Mutations of a nanobody against a Shewanella DUF3019 domain-containing protein

The starting design was a 116-residue nanobody set against strands and loops of a DUF3019 domain-containing protein from Shewanella. All structures and binding outcomes here were predicted by modelling the interface, not measured.

Target sequence: MALHGEALAADKPRLARLKLTPEQCITQTKAQSCDMQITLQWQLVHEELICIISDYGARQHWCNDSPEVDRLTLQIETHKDIHFVMISQATHKTLAKAQLTVSSVAAPQVRRRYRNPWSVF

Starting nanobody: QVQLQESGGGLVQAGGSLRLSCVASGRTDNIILRVWFRQAPGKERKFVAAILGSFTLYAESVKGRFTISRDNAKNTVHLQMNSLKPEDTAVYYCHSEDADTDDEYWGKGTQVTVSS

Predicted structure:
Amino acid sequence: MALHGEALAADKPRLARLKLTPEQCITQTKAQSCDMQITLQWQLVHEELICIISDYGARQHWCNDSPEVDRLTLQIETHKDIHFVMISQATHKTLAKAQLTVSSVAAPQVRRRYRNPWSVF
Amino acid sequence: QVQLQESGGGLVQAGGSLRLSCVASGRTDNIILRVWFRQAPGKERKFVAAILGSFTLYAESVKGRFTISRDNAKNTVHLQMNSLKPEDTAVYYCHSEDADTDDEYWGKGTQVTVSS
């Protein structure tokens, strides 16, 4: 899918990728928090030192000290989405982004089938 | 479909203060990271400050003098610049990125001139 403004943005090669696993947390109610382990993994076309910054209060900032370090595992507890941004240590320019999406389901109406659904009795 | 508009630039004596503002308009729901860059004449655009949630990050050259803050109700980010130096003279640009896509948004810039 072509992006709006593609001629300006599409001239830049993709220099980095950041993957968040898992990308979603679904809770039973909006009052429940997501309490889970997440892993950020990245790949860089050109080796450089990076930082991960976020709007998650328990871990807002982390930087590697060698290019061989290519992942970060966090334990998180959150009621809301968390945004992660990978930046260059040298320039502070954004290299990649990832997001944990937090959502809730409405309490489902319980539906049960009390008879064999595939036969006439 | 996001527009960024800076304001608050001007001419100020060294040691003075200015407060820059950047208002985001349009489809702003995915505008999470807010950044200030600056570009002095003949130089490359350089990072000044960023805000993501409550986290703030500053270039070393402005740490302690500049403060970034945001007003989410008005989709506005501010840069309070104190103890200004001639070296702070530049065009200041507001920058944001869409959280979901590779779209980048830039303001047209506001001139800050610090005279000795």
């Amino acid at each position: 899918m072509a992006l709006h403004g593609e001629a300006l943005a599409a001239d830049k090669p993709r220099l980095a990728r950041l993957k968040l696993t898992p990308e979603q947390c679904i809770t039973q109610t909006k009052a429940q928090s997501c309490d889970m382990q997440i892993t950020l993994q990245w790949q860089l076309v050109h080796e450089e030192l990076i930082c991960i910054i976020s709007d998650y209060g328990a871990r807002q900032h982390w930087c590697n000290d060698s290019p061989e370090v290519d992942r970060l595992t966090l334990q998180i507890e959150t009621h809301k989405d968390i945004h992660f941004v990978m930046i260059s240590q040298a320039t502070h320019k954004t290299l990649a982004k990832a997001q944990l999406t937090v959502s809730s389901v409405a309490a489902p109406q319980v539906r049960r089938r009390y008879r064999n659904p595939w036969s006439v009795f | 479909q996001v527009q960024l508009q800076e304001s608050g630039g001007g001419l100020v004596q060294a040691g003075g203060s200015l407060r820059l503002s950047c208002v985001a308009s349009g489809r702003t729901d995915n505008i999470i990271l807010r950044v200030w860059f600056r570009q002095a004449p003949g130089k490359e655009r350089k990072f000044v400050a960023a805000i993501l949630g409550s986290f703030t990050l500053y270039a070393e050259s402005v740490k302690g003098r500049f403060t970034i803050s945001r007003d989410n109700a008005k989709n506005t980010v501010h840069l309070q610049m104190n103890s200004l130096k001639p070296e702070d003279t530049a065009v200041y640009y507001c920058h944001s990125e869409d959280a979901d896509t590779d779209d980048e948004y830039w303001g047209k810039g506001t001139q800050v001139t610090v005279s000795s």

Numbering is sequential along each chain, not by an antibody scheme. The nanobody's CDR1 rested on target His83 and Val85, while CDR2 covered the region around target Ile53 and Gln60 and joined framework Phe47 at target His92. CDR3 ran past target Thr94 and Lys97, and its Asp102 formed a salt bridge with target Arg14. Each mutant was compared with its parent, the best design up to that point.

1. The first mutant had tyrosine in place of Glu97, a CDR3 residue that hydrogen-bonded to target Thr94 and formed a salt bridge with target Lys97. Computed binding went down. The ring lay against target Thr94, Ala96 and Lys97, but the salt bridge and side-chain hydrogen bond disappeared, as did backbone bonds from binder Asp98 and Thr101 to that lysine. Extra packing apparently could not replace these polar contacts.

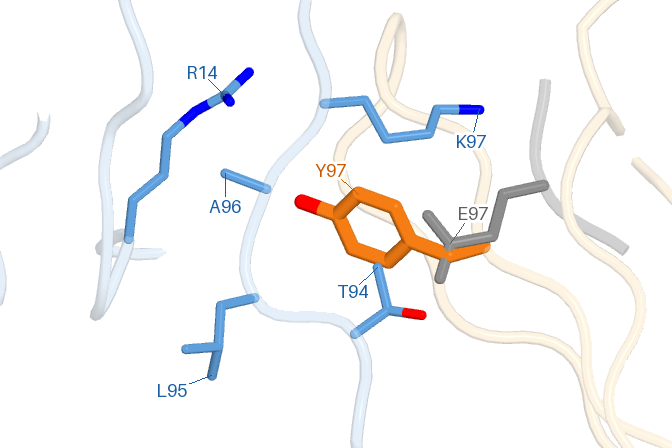
Tyrosine (orange) in place of Glu97 (gray), with target residues including Thr94, Ala96 and Lys97 in blue. Here and below, any dashes link polar atoms that lie close in one sampled model; the discussion ignores those that don't recur across predictions.

2. Glycine went in place of CDR3 Ala99, which only grazed target His83 and Gln99. The mutation was computed to be favorable, and this mutant became the parent. Glycine kept the same faint contacts, while binder Leu33 eased away from target Val85. The contacts did not explain the gain.

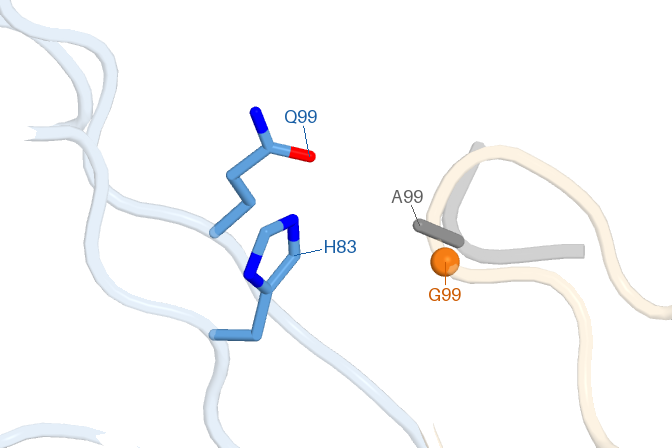
Glycine in place of Ala99, beside target His83 and Gln99.

3. Threonine in place of Leu33 was combined with asparagine in place of Asp100. The CDR1 leucine had brushed target Ile53, Val85 and Thr94, and the CDR3 aspartate target Gln99. Computed binding fell sharply, and the nanobody could not be placed reliably. Lost hydrophobic cover or lost charge might have been responsible, but neither mutation was tried alone.

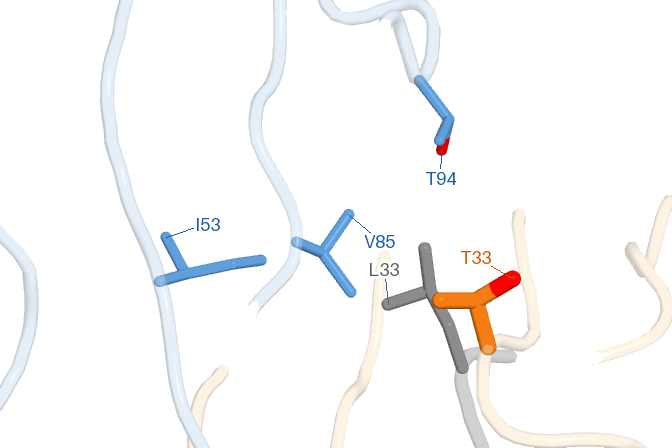
Threonine in place of Leu33, with target Ile53, Val85 and Thr94.

4. Glutamate was put in place of Asp98, which made a backbone hydrogen bond to target Lys97. By the model, this mutant was more likely to bind, and it became the parent, retaining Gly99. The bond persisted and no new contact appeared, so the benefit of the longer acidic side chain had no evident cause.

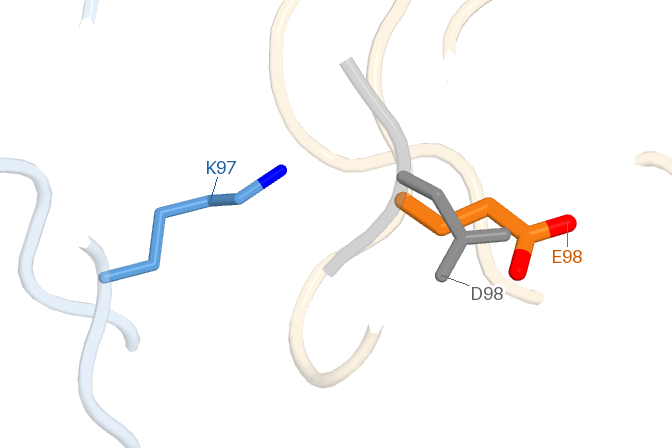
Glutamate in place of Asp98, next to target Lys97.

5. This mutant carried glutamine in place of Glu97 and glutamate in place of Gly99. The old glutamate had engaged target Thr94 and Lys97, while the glycine skimmed target His83, Lys97 and Gln99. The pair was computed to be strongly unfavorable and gave no dependable binding arrangement. Removing the salt bridge's negative charge, crowding position 99, or both could have caused this.

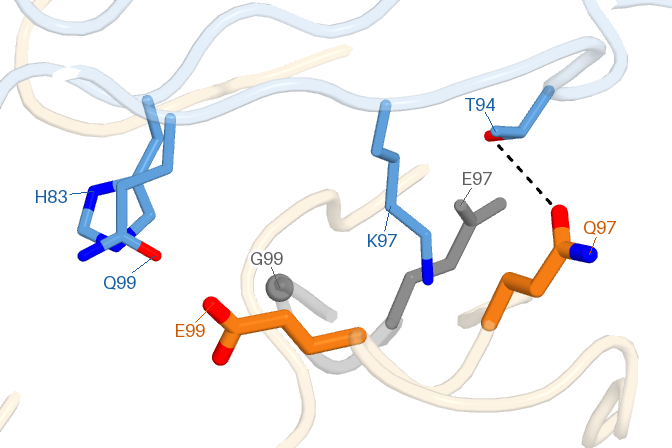
Glutamine in place of Glu97 and glutamate in place of Gly99, with target His83, Thr94, Lys97 and Gln99.

6. Arginine went in place of Leu52, which sat in CDR2 against target Ile53, Ser54 and Asp55. Computed binding dropped steeply, leaving the nanobody's position uncertain. A long, charged side chain probably fitted poorly where leucine had supplied compact hydrophobic contact, despite the target aspartate nearby.

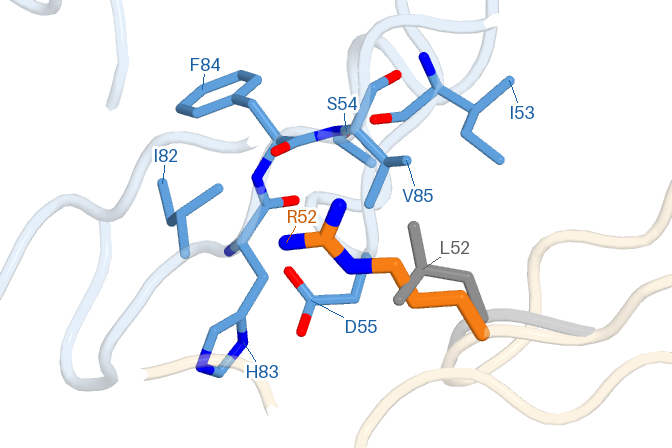
Arginine in place of Leu52, laid onto the earlier design's pose, with target Ile53, Ser54, Asp55 and Val85.

7. Glycine was tried in place of Asp100, which had marginal contact with target Gln99. Computed binding stayed about level, and the parent was kept. Glycine met the glutamine just as lightly, suggesting that the acidic side chain had contributed little.

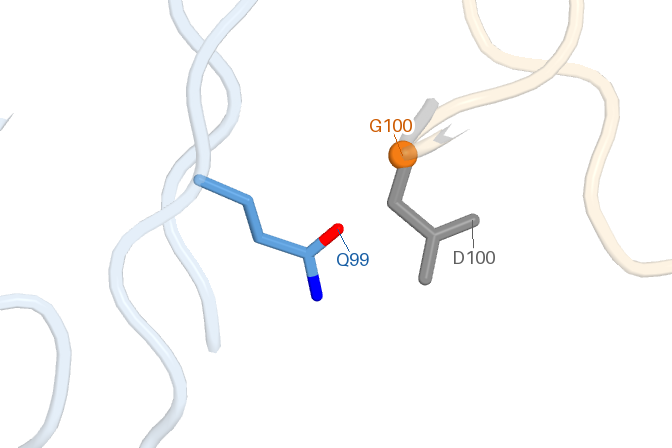
Glycine in place of Asp100, near target Gln99.

8. Aspartate was put in place of Leu57, a CDR2 residue resting on target His92. The model made this mutant less likely to bind. Aspartate scarcely reached target His61 and His92, and was probably too short and polar to cover the histidine ring as leucine had.

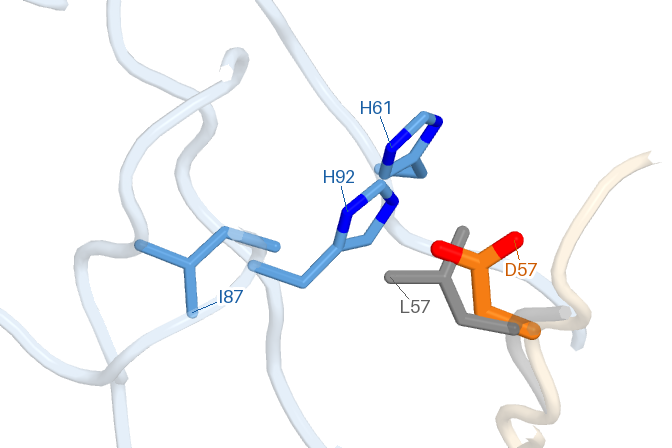
Aspartate in place of Leu57, with target His61, Ile87 and His92.

9. Methionine went in place of Phe55, whose ring extended from CDR2 onto target Ile53, Gln60 and His61. Computed binding was essentially unchanged, so the parent stayed. Methionine lost the histidine contact but held the other two, suggesting that a flexible hydrophobic chain could do most of the ring's work.

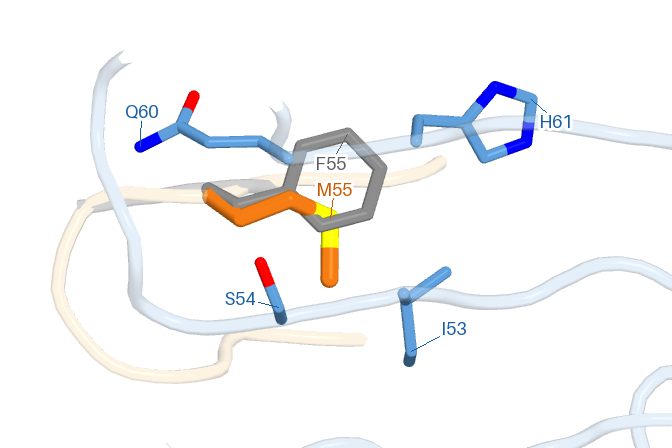
Methionine in place of Phe55, with target Ile53, Gln60 and His61.

10. Alanine was tried in place of Leu52, the side chain lying against target Ile53, Ser54 and Asp55. This was computed to be highly unfavorable, and the model found no convincing placement. A lone methyl group probably left too much of the leucine's space empty.

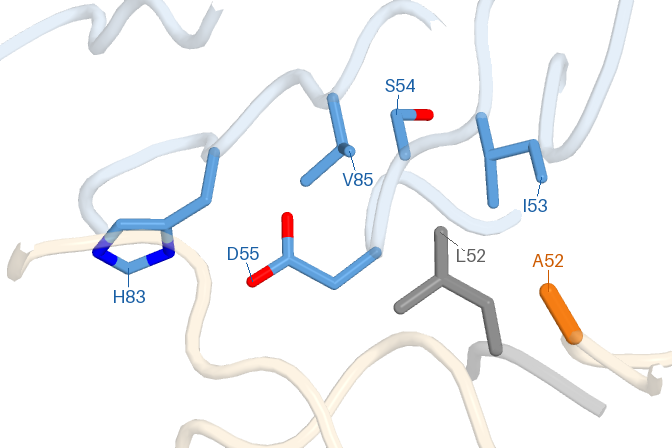
Alanine in place of Leu52, with target Ile53, Ser54 and Asp55.

11. Isoleucine was put in place of Phe55, which contacted target Ile53, Gln60 and His61. Computed binding went far down. Isoleucine met target Ile53 and Arg59, while binder Ser54 lost its hydrogen bond to target Gln60. Binder Leu57 moved from target His92 to Ile53, and binder Leu52 gained contact with target Val85. Since methionine had been tolerated, branching next to the backbone may have disturbed the seating of CDR2.

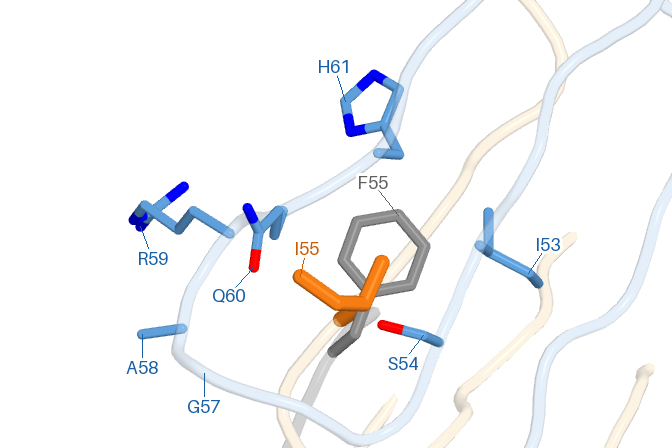
Isoleucine in place of Phe55, with target Ile53, Arg59, Gln60 and His61.

12. Glycine in place of Asp100 came together with serine in place of Glu104. The aspartate had grazed target Gln99, and the glutamate had no lasting target contact. Computed binding went up, and both mutations passed into the new parent. Gly100 formed a backbone hydrogen bond to target Gln99, and binder Asp103 gained one to target Lys97, though Ser104 stayed unengaged. Gly100 alone had been neutral, so the serine seemed to help indirectly, perhaps by letting CDR3 settle differently. Whether it needed the glycine was untested.

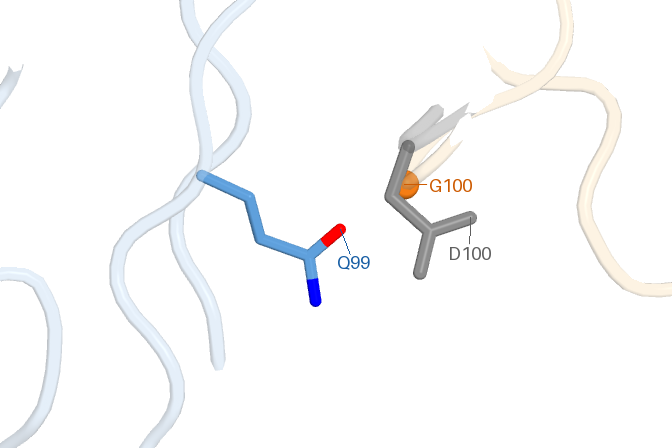
Glycine in place of Asp100, shown with target Gln99.

13. Arginine in place of Leu52 was tried on the new parent, where the leucine still met target Ile53, Ser54 and Asp55. The mutant was far less likely to bind, by the model, and again could not be positioned with confidence. The altered CDR3 evidently did not compensate for disrupting this patch.

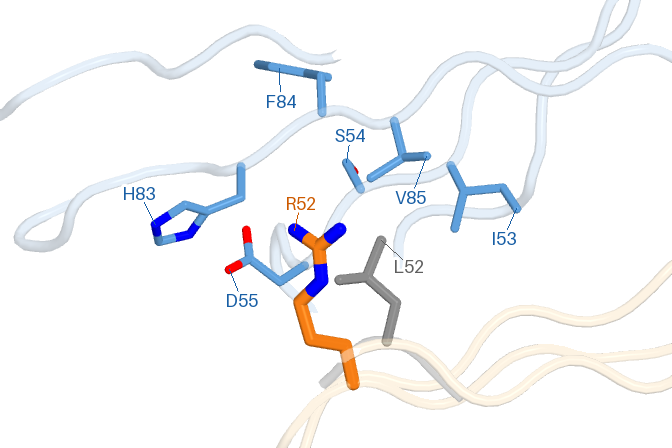
Arginine in place of Leu52, with target Ile53, Ser54, Asp55 and His83.

14. Arginine went in place of Leu57, which leaned on target His92. Computed binding fell by a large margin. Arginine contacted target Ile87 and His92 and even hydrogen-bonded to the histidine. However, the new backbone bonds from binder Gly100 and Asp103 vanished, along with a contact between framework Phe37 and target Lys93. Accommodating the long, charged chain may have shifted the wider interface.

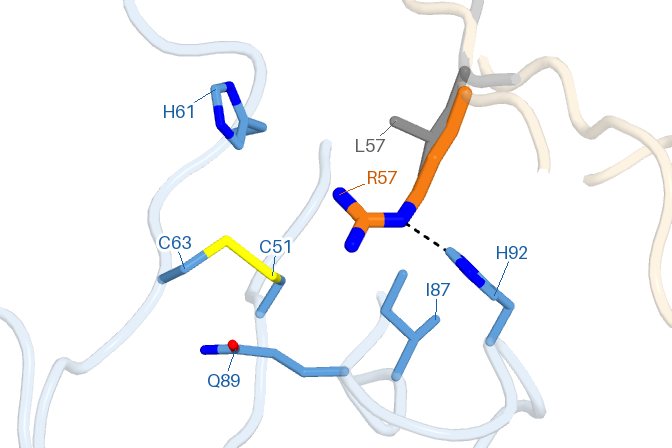
Arginine in place of Leu57, with target His61, Ile87 and His92.

15. Arginine was put in place of Gly99, which lightly touched target His83 and Gln99. The mutation was computed to be very unfavorable. Arginine lay against the histidine, but the backbone bonds from binder Gly100 and Asp103 were lost, and binder Glu97 no longer sat closely against target Lys97. Bulk at this position probably displaced the loop.

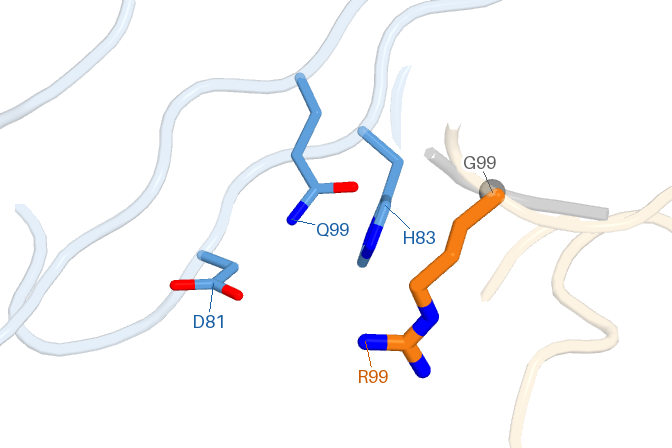
Arginine in place of Gly99, with target Asp81, His83 and Gln99.

16. Serine was tried in place of Thr101, which made a backbone hydrogen bond to target Lys97. Computed binding held steady, and the parent was retained. The bond survived, so threonine's extra methyl group appeared dispensable.

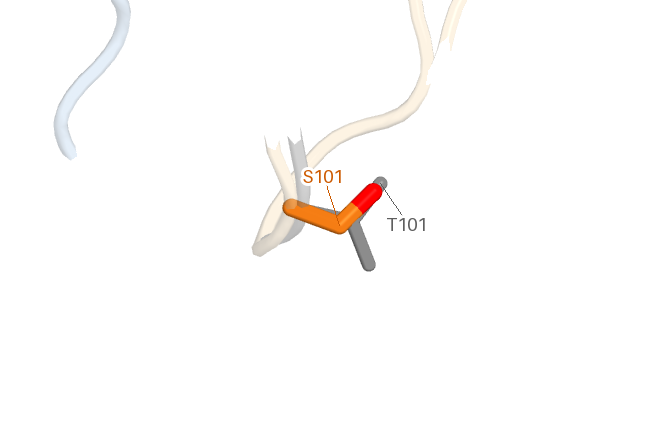
Serine in place of Thr101, with no target residue near enough to be drawn.

17. Alanine went back in place of Gly99, at the fringe of target His83 and Gln99. By the model, the mutant was about as likely to bind as the parent, which was kept. Alanine made the same light contacts, but binder Gly100 lost its bond to target Gln99. That bond therefore seemed inessential, and glycine's earlier advantage appeared to depend on the surrounding loop sequence.

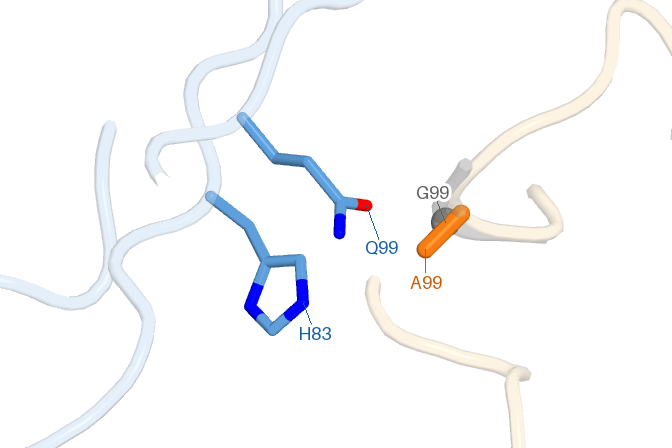
Alanine in place of Gly99, beside target His83 and Gln99.

The best design was mutant 12, with glutamate in place of Asp98, glycine in place of both Ala99 and Asp100, and serine in place of Glu104. Its computed binding was far above that of the start, and its interface was predicted with confidence.

Final nanobody: QVQLQESGGGLVQAGGSLRLSCVASGRTDNIILRVWFRQAPGKERKFVAAILGSFTLYAESVKGRFTISRDNAKNTVHLQMNSLKPEDTAVYYCHSEEGGTDDSYWGKGTQVTVSS

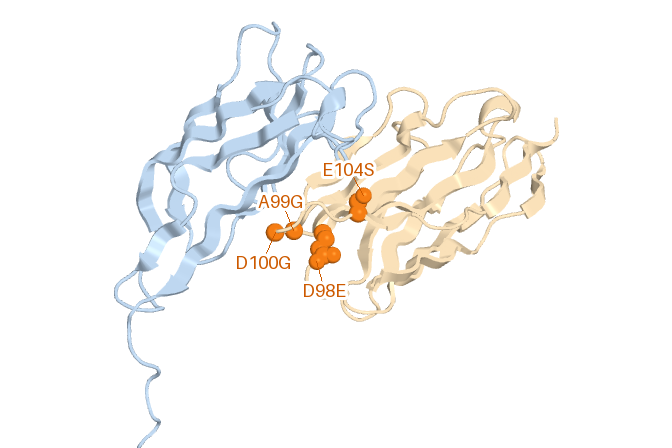
The final complex, with the target pale blue, the nanobody pale orange and side chains that differ from the start as orange spheres.

The predictions favored a binder with well-fitted hydrophobic side chains in CDR2: leucine at 52 against target Ile53, phenylalanine or methionine at 55 reaching target Gln60, and leucine at 57 on target His92. In CDR3 they favored glutamate at 97, paired with target Thr94 and Lys97, and a loop making backbone hydrogen bonds to that lysine. That loop did best with glutamate at 98, a small residue at 99, threonine or serine at 101, and Gly100 together with Ser104. Binder Ile32, Phe37, Phe47, Ser54 and Asp102 also made contacts but were never varied. The predictions argued against alanine or arginine at binder position 52, isoleucine at 55, either charge at 57, tyrosine at 97 and a bulky side chain at 99, even where the replacement added local contacts.